Editing an antibody Fv against a Flavobacterium monooxygenase

Our target was an antibiotic biosynthesis monooxygenase from Flavobacterium. The site ran along a helix and into the loop and strand that follow it, a surface of mostly charged and polar side chains with an exposed phenylalanine among them.

Target sequence: MNVNLTAIIKSHPGKEDALKQILFELVKGSRTEEACLQYDLHQVADEPNIFIFHEIWRSAAELEAHGQTPHIVKFIKDSETILLEPVKVYITNKIA

Starting Fv: VH: QVQLQQWGAGLLKPSETLSLTCGVYGESIEHKGWSWVRQPPGKRLEWIGEILGGEYRDYHPSLKSRVTISLDMSKNQFSLNLTSVTAADTAVYFCARVSEETKGALDPWGQGTLVTVSS VL: DIQMTQSPSFVSASVGDRVTITCRASQGVSTAVAWYQQKPGKAPKLVIYAASRLQSGVPSRFSGSGSGTEFTLTISSLQPEDFATYYCQHYGDTHSFGQGTKLEIK

Every structure and outcome here was computed, so the effects on binding, however reasonable they sound, remain unmeasured predictions. Numbering is sequential along each chain rather than by an antibody scheme. I will label binder residues VH or VL, and residues without a chain label belong to the target.

In the starting model, CDR-H2 lay against the helix, where VH Glu50 and VH Asp58 formed salt bridges with Lys28, and VH Glu55 paired with Lys20. CDR-H3 and the light chain met the stretch from Arg31 onward. This design was our first baseline, meaning the best design so far, on which each candidate was built and against which it was judged.

1. We begin with VH L52V and VL R53L. VH Leu52 had rested against Phe24, while VL Arg53 had formed a salt bridge with Glu34, close to the like charge of Arg58. The modelled interaction became far weaker. No reliable pose emerged, and this pair alone could not tell us whether the shorter side chain or the lost charge was responsible.

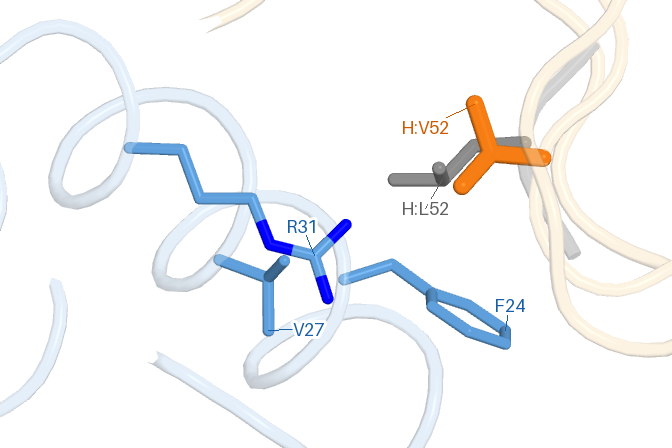
VH L52V beside Phe24, Val27 and Arg31, with the old side chain in gray, the new one in orange and target residues in blue. Here and below, any dashes link polar atoms that lie close in one sampled model; the description keeps to bonds found in a majority of the models.

2. Next came VH Y56D/G104L. VH Tyr56 had lain against Phe24 and Glu25, and VH Gly104, in CDR-H3, had no steady contact. The result was a much weaker predicted interaction, with no dependable placement of the Fv. An aspartate near Glu25 might have been repelled, or the leucine might have crowded its own loop.

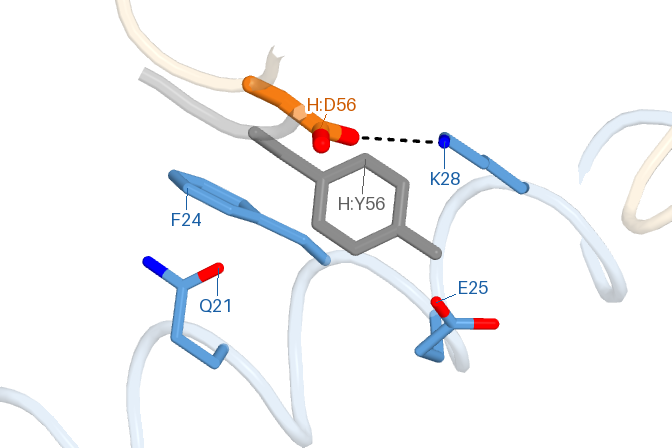
VH Y56D with target Gln21, Phe24, Glu25 and Lys28.

3. VH L52M exchanged the leucine touching Phe24 for methionine. The modelled interaction was about as strong as before, and the baseline stayed. Methionine kept the contact with Phe24 and also reached Val27, which suggested that a flexible hydrophobic chain could stand in for leucine on this patch.

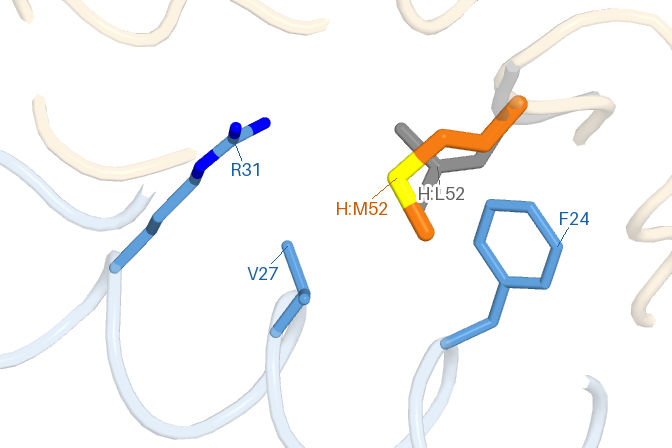
VH L52M near target Phe24, Val27 and Arg31.

4. VH L52G/G53L/Y56W rearranged the bulk of CDR-H2. VH Leu52 and VH Tyr56 had both met Phe24, the tyrosine also touching Glu25, while VH Gly53 had only grazed Phe24. Predicted binding weakened sharply, and the pose was too uncertain to read. Removing the leucine side chain or a flexible glycine could have done the harm, but no edit was isolated.

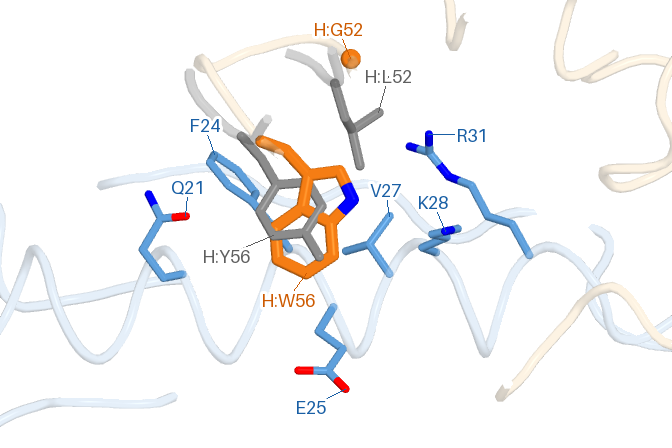
VH L52G/Y56W along the target helix, including Phe24, Glu25, Val27 and Lys28.

5. With VH L52K, lysine took the place of the leucine against Phe24. This candidate had a far weaker modelled interaction and gave no trustworthy pose. Lysine is long and flexible, like the tolerated methionine, so the likely problem was its charge, placed on a hydrophobic patch near Lys28 and Arg31.

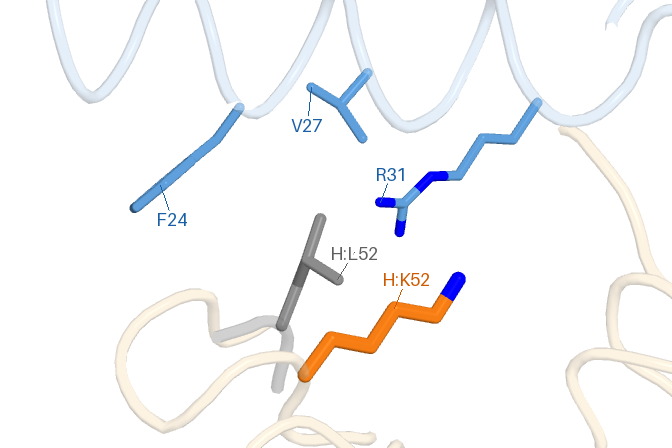
VH L52K with target Phe24, Val27 and Arg31.

6. VH L52V then appeared by itself, again changing the contact with Phe24. The computed interaction grew much weaker, leaving no convincing pose. Valine alone was therefore enough to produce a loss like that of the first candidate. Being hydrophobic apparently did not suffice: valine is shorter than leucine and branches closer to the backbone, so it may have failed to reach the ring.

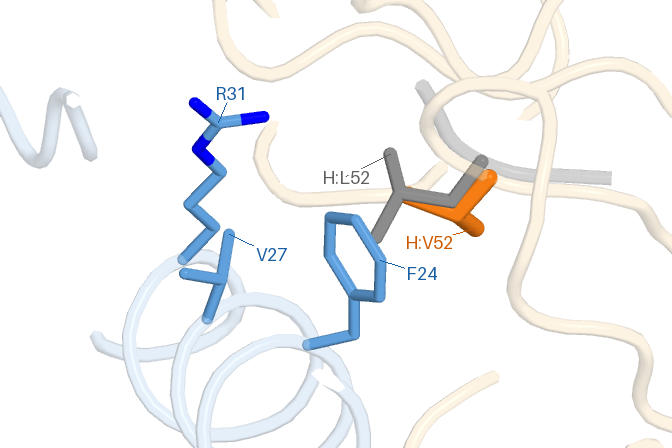
VH L52V alone, facing target Phe24, Val27 and Arg31.

7. Turn now to the light chain and VL T31G/R53K. VL Thr31 had no steady partner, and VL Arg53 had paired with Glu34. The modelled interaction weakened. Although lysine preserved the charge, the Fv could not be placed with confidence. Altered side-chain geometry or a looser CDR-L1 might have contributed, but there were no contacts to settle the question.

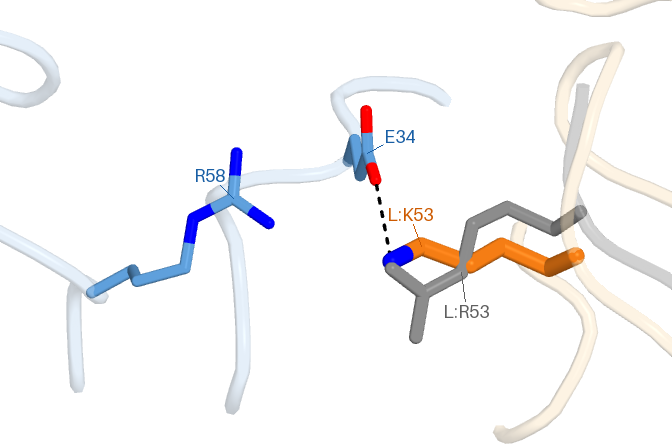
VL R53K beside target Glu34 and Arg58.

8. VL A32N replaced a CDR-L1 alanine that had just brushed the target's Thr32. The modelled interaction got stronger, and this candidate became the baseline. The asparagine formed a hydrogen bond with Thr32. Its amide probably supplied both the reach and the polar partner that a methyl group could not.

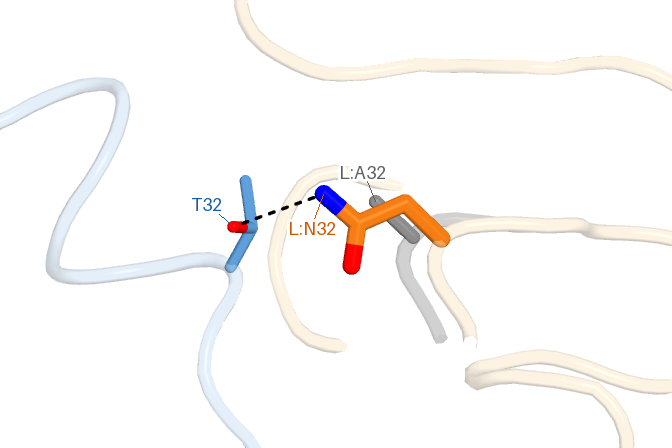
VL A32N next to target Thr32.

9. VH Y56L/K103H altered both ends of the interface. VH Tyr56 had covered Phe24 and Glu25, while VH Lys103 had run along Thr32, Glu33 and Glu34 and hydrogen-bonded to the backbone of Cys36. A large weakening of predicted binding followed, with no reliable pose. Histidine may have been too short to reach that backbone, and leucine may have been a poor substitute for a flat ring.

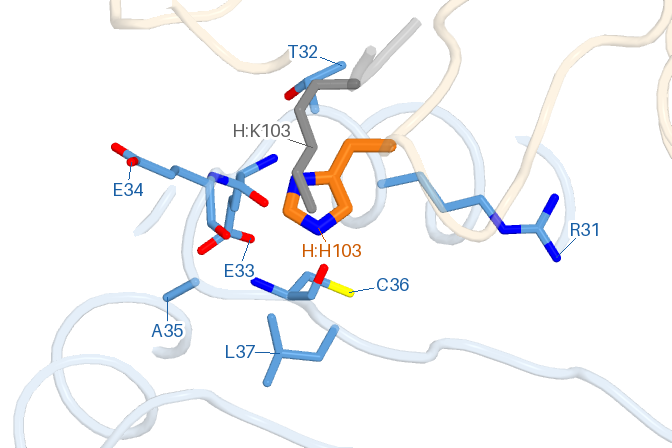
VH K103H by the target stretch from Arg31 to Leu37.

10. Both edits in VH E100Q/D107E fell in CDR-H3. VH Glu100 had leaned on Arg31 and formed a salt bridge with it, whereas VH Asp107 had no lasting target contact. Together they strengthened the modelled interaction, and both were carried forward. Glutamine still lay against Arg31, now with a hydrogen bond, and VH Glu107 found no steady partner. The salt bridge thus seemed dispensable, though neither edit could claim the gain alone.

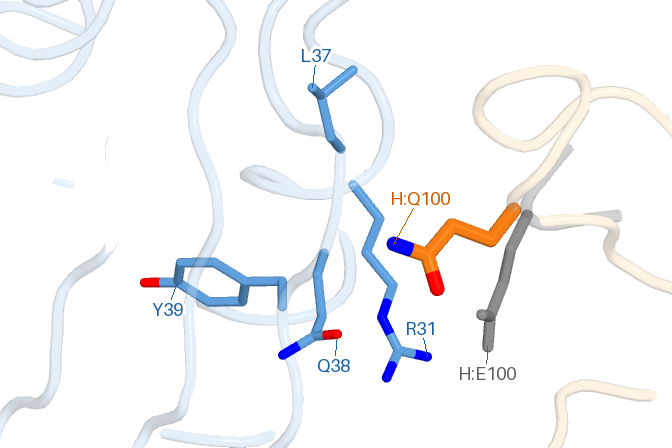
VH E100Q with target Arg31, Leu37, Gln38 and Tyr39.

11. VH Y56H/D58N changed the tyrosine lying on Phe24 and Glu25 and the aspartate paired with Lys28. The predicted interaction came out weaker. Histidine touched Gln21, Phe24 and Glu25, hydrogen-bonding to Gln21 and Glu25, and asparagine also bonded to Glu25. However, the aspartate's salt bridge was gone, and VH Leu52 had traded Phe24 for Lys28. The new hydrogen bonds apparently did not repay those losses.

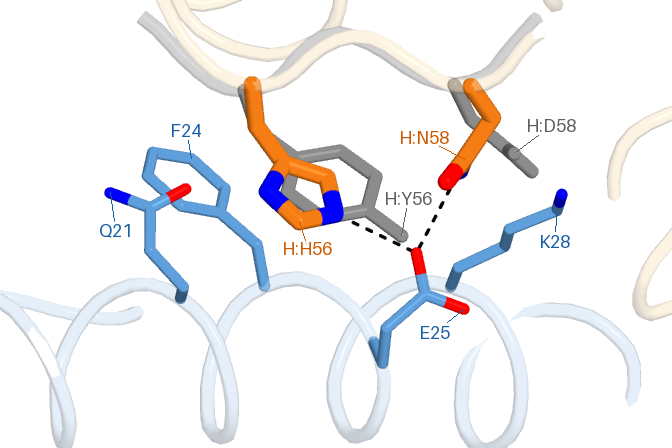
VH Y56H/D58N opposite target Gln21, Phe24, Glu25 and Lys28.

12. VH G33S/V98I/T102H involved one position in CDR-H1 and two in CDR-H3, none in steady contact with the target. The modelled interaction became stronger, and all three edits joined the baseline. The new residues made no steady contacts either, and VH Gln100 lost its hydrogen bond to Arg31. The contacts did not explain this gain, although an effect on loop shape was possible.

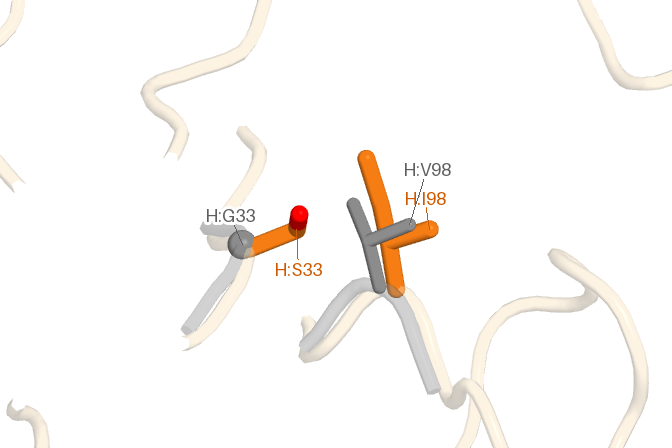
VH G33S/V98I, with no target residue near enough to be drawn.

13. VL V29I enlarged a CDR-L1 valine that had no regular contact with the target. Predicted binding was essentially unchanged, and the edit was not kept. Isoleucine likewise found no partner, so the extra carbon was presumably accommodated without disturbing the interface.

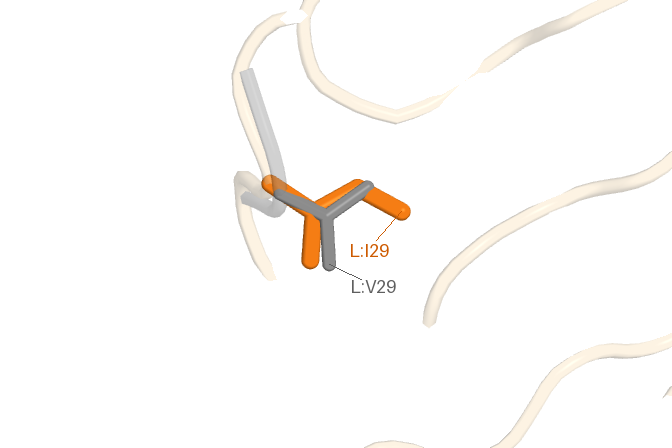
VL V29I, with no target residue within drawing distance.

14. VH Q100L came together with VL R53Y. The glutamine had rested on Arg31, and the arginine had held its salt bridge to Glu34. The pair gave a stronger modelled interaction and a new baseline. Leucine nestled against Arg31, Cys36 and Gln38. Tyrosine lay against Glu34 and hydrogen-bonded to it and to Arg58, while VL Thr31 gained a hydrogen bond to Glu34. Broader packing by leucine may have helped, as may a neutral hydroxyl able to serve acidic and basic neighbours alike, but their shares were not separated.

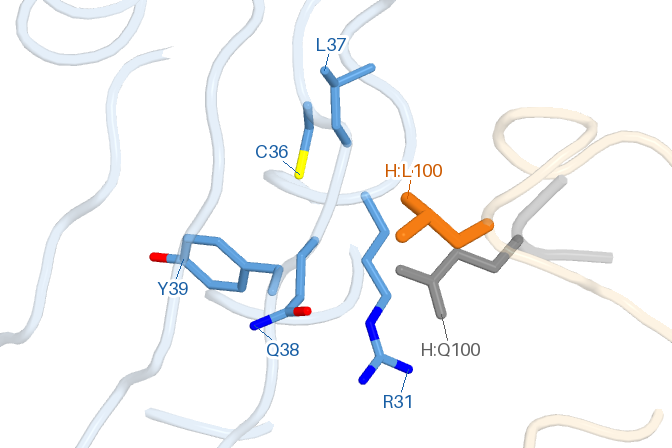
VH Q100L among target Arg31, Cys36, Leu37, Gln38 and Tyr39.

15. VH Y56W and VL Y53F swapped two tyrosines for other aromatics. The first had touched Phe24 and Glu25, and the second had bonded to Glu34 and Arg58. The modelled interaction held about level, so the baseline kept both tyrosines. Tryptophan retained the old contacts and added Lys28, and VH Glu55 gained a hydrogen bond to Gln21. Phenylalanine stayed against Glu34 without the hydrogen bonds. Either both swaps were harmless, or a gain offset a loss.

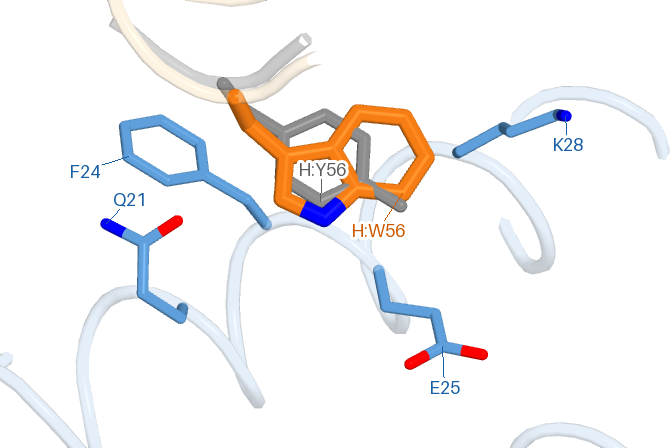
VH Y56W beside target Gln21, Phe24, Glu25 and Lys28.

16. VH L100E/H102T and VL Y53R restored three starting residues. The leucine had contacted Arg31, Cys36 and Gln38, the histidine had no steady partner, and the tyrosine had engaged Glu34 and Arg58. The computed interaction got weaker, and the baseline stood. Salt bridges to Arg31 and Glu34 returned, but the wider packing and the VL Thr31 hydrogen bond disappeared, and VL Arg53 again sat near Arg58. Taken together, the neutral residues seemed to fit this region better than the charged ones.

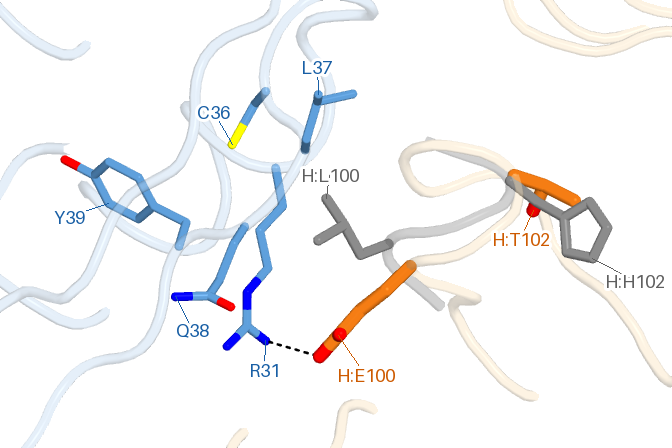
VH L100E/H102T with target Arg31, Cys36, Leu37, Gln38 and Tyr39.

The best design overall was candidate 14, carrying VH G33S/V98I/E100L/T102H/D107E and VL A32N/R53Y. Its modelled interaction was far stronger than that of the starting Fv, and its interface was predicted with confidence.

Final Fv: VH: QVQLQQWGAGLLKPSETLSLTCGVYGESIEHKSWSWVRQPPGKRLEWIGEILGGEYRDYHPSLKSRVTISLDMSKNQFSLNLTSVTAADTAVYFCARISLEHKGALEPWGQGTLVTVSS VL: DIQMTQSPSFVSASVGDRVTITCRASQGVSTNVAWYQQKPGKAPKLVIYAASYLQSGVPSRFSGSGSGTEFTLTISSLQPEDFATYYCQHYGDTHSFGQGTKLEIK

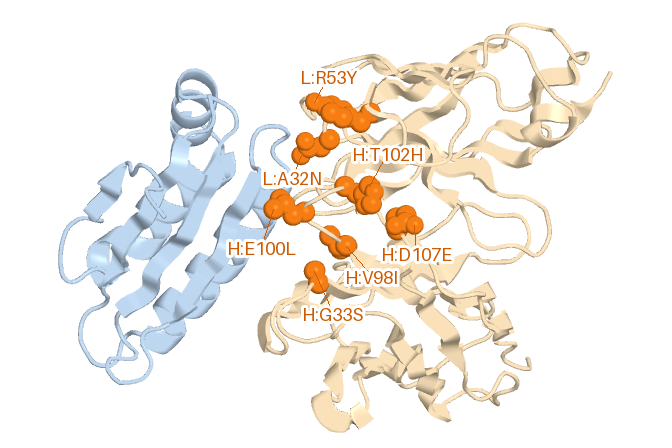
The whole final complex, with the target in pale blue, the binder in pale orange and side chains that differ from the start as orange spheres.

So what did this target want from a binder? Around Phe24, the predictions favored a hydrophobic side chain with enough reach at VH 52, either leucine or methionine. Beside it, they favored a large aromatic at VH 56, tyrosine or possibly tryptophan, although that position was never edited alone. The best model also kept acids at VH 50 and VH 58 facing Lys28, and at VH 55 facing Lys20.

From Arg31 onward, the predictions favored close packing and neutral hydrogen-bonding groups. The clearest case was asparagine at VL 32, bonding to the target's Thr32. Leucine at VH 100 and tyrosine at VL 53 were favored as a pair, with the need for the tyrosine hydroxyl left open. VH Lys103, reaching the Cys36 backbone, and VL Tyr91, against Thr32, remained from the start. Edits away from direct contact also improved predicted binding as a group.

The choices most clearly disfavored were valine and lysine at VH 52. With less certainty, because the edits came in combinations, the predictions also argued against shrinking VH 56, removing the acid at VH 58, replacing VH Lys103, and putting a positive charge at VL 53, where a salt bridge to Glu34 came with Arg58 close by.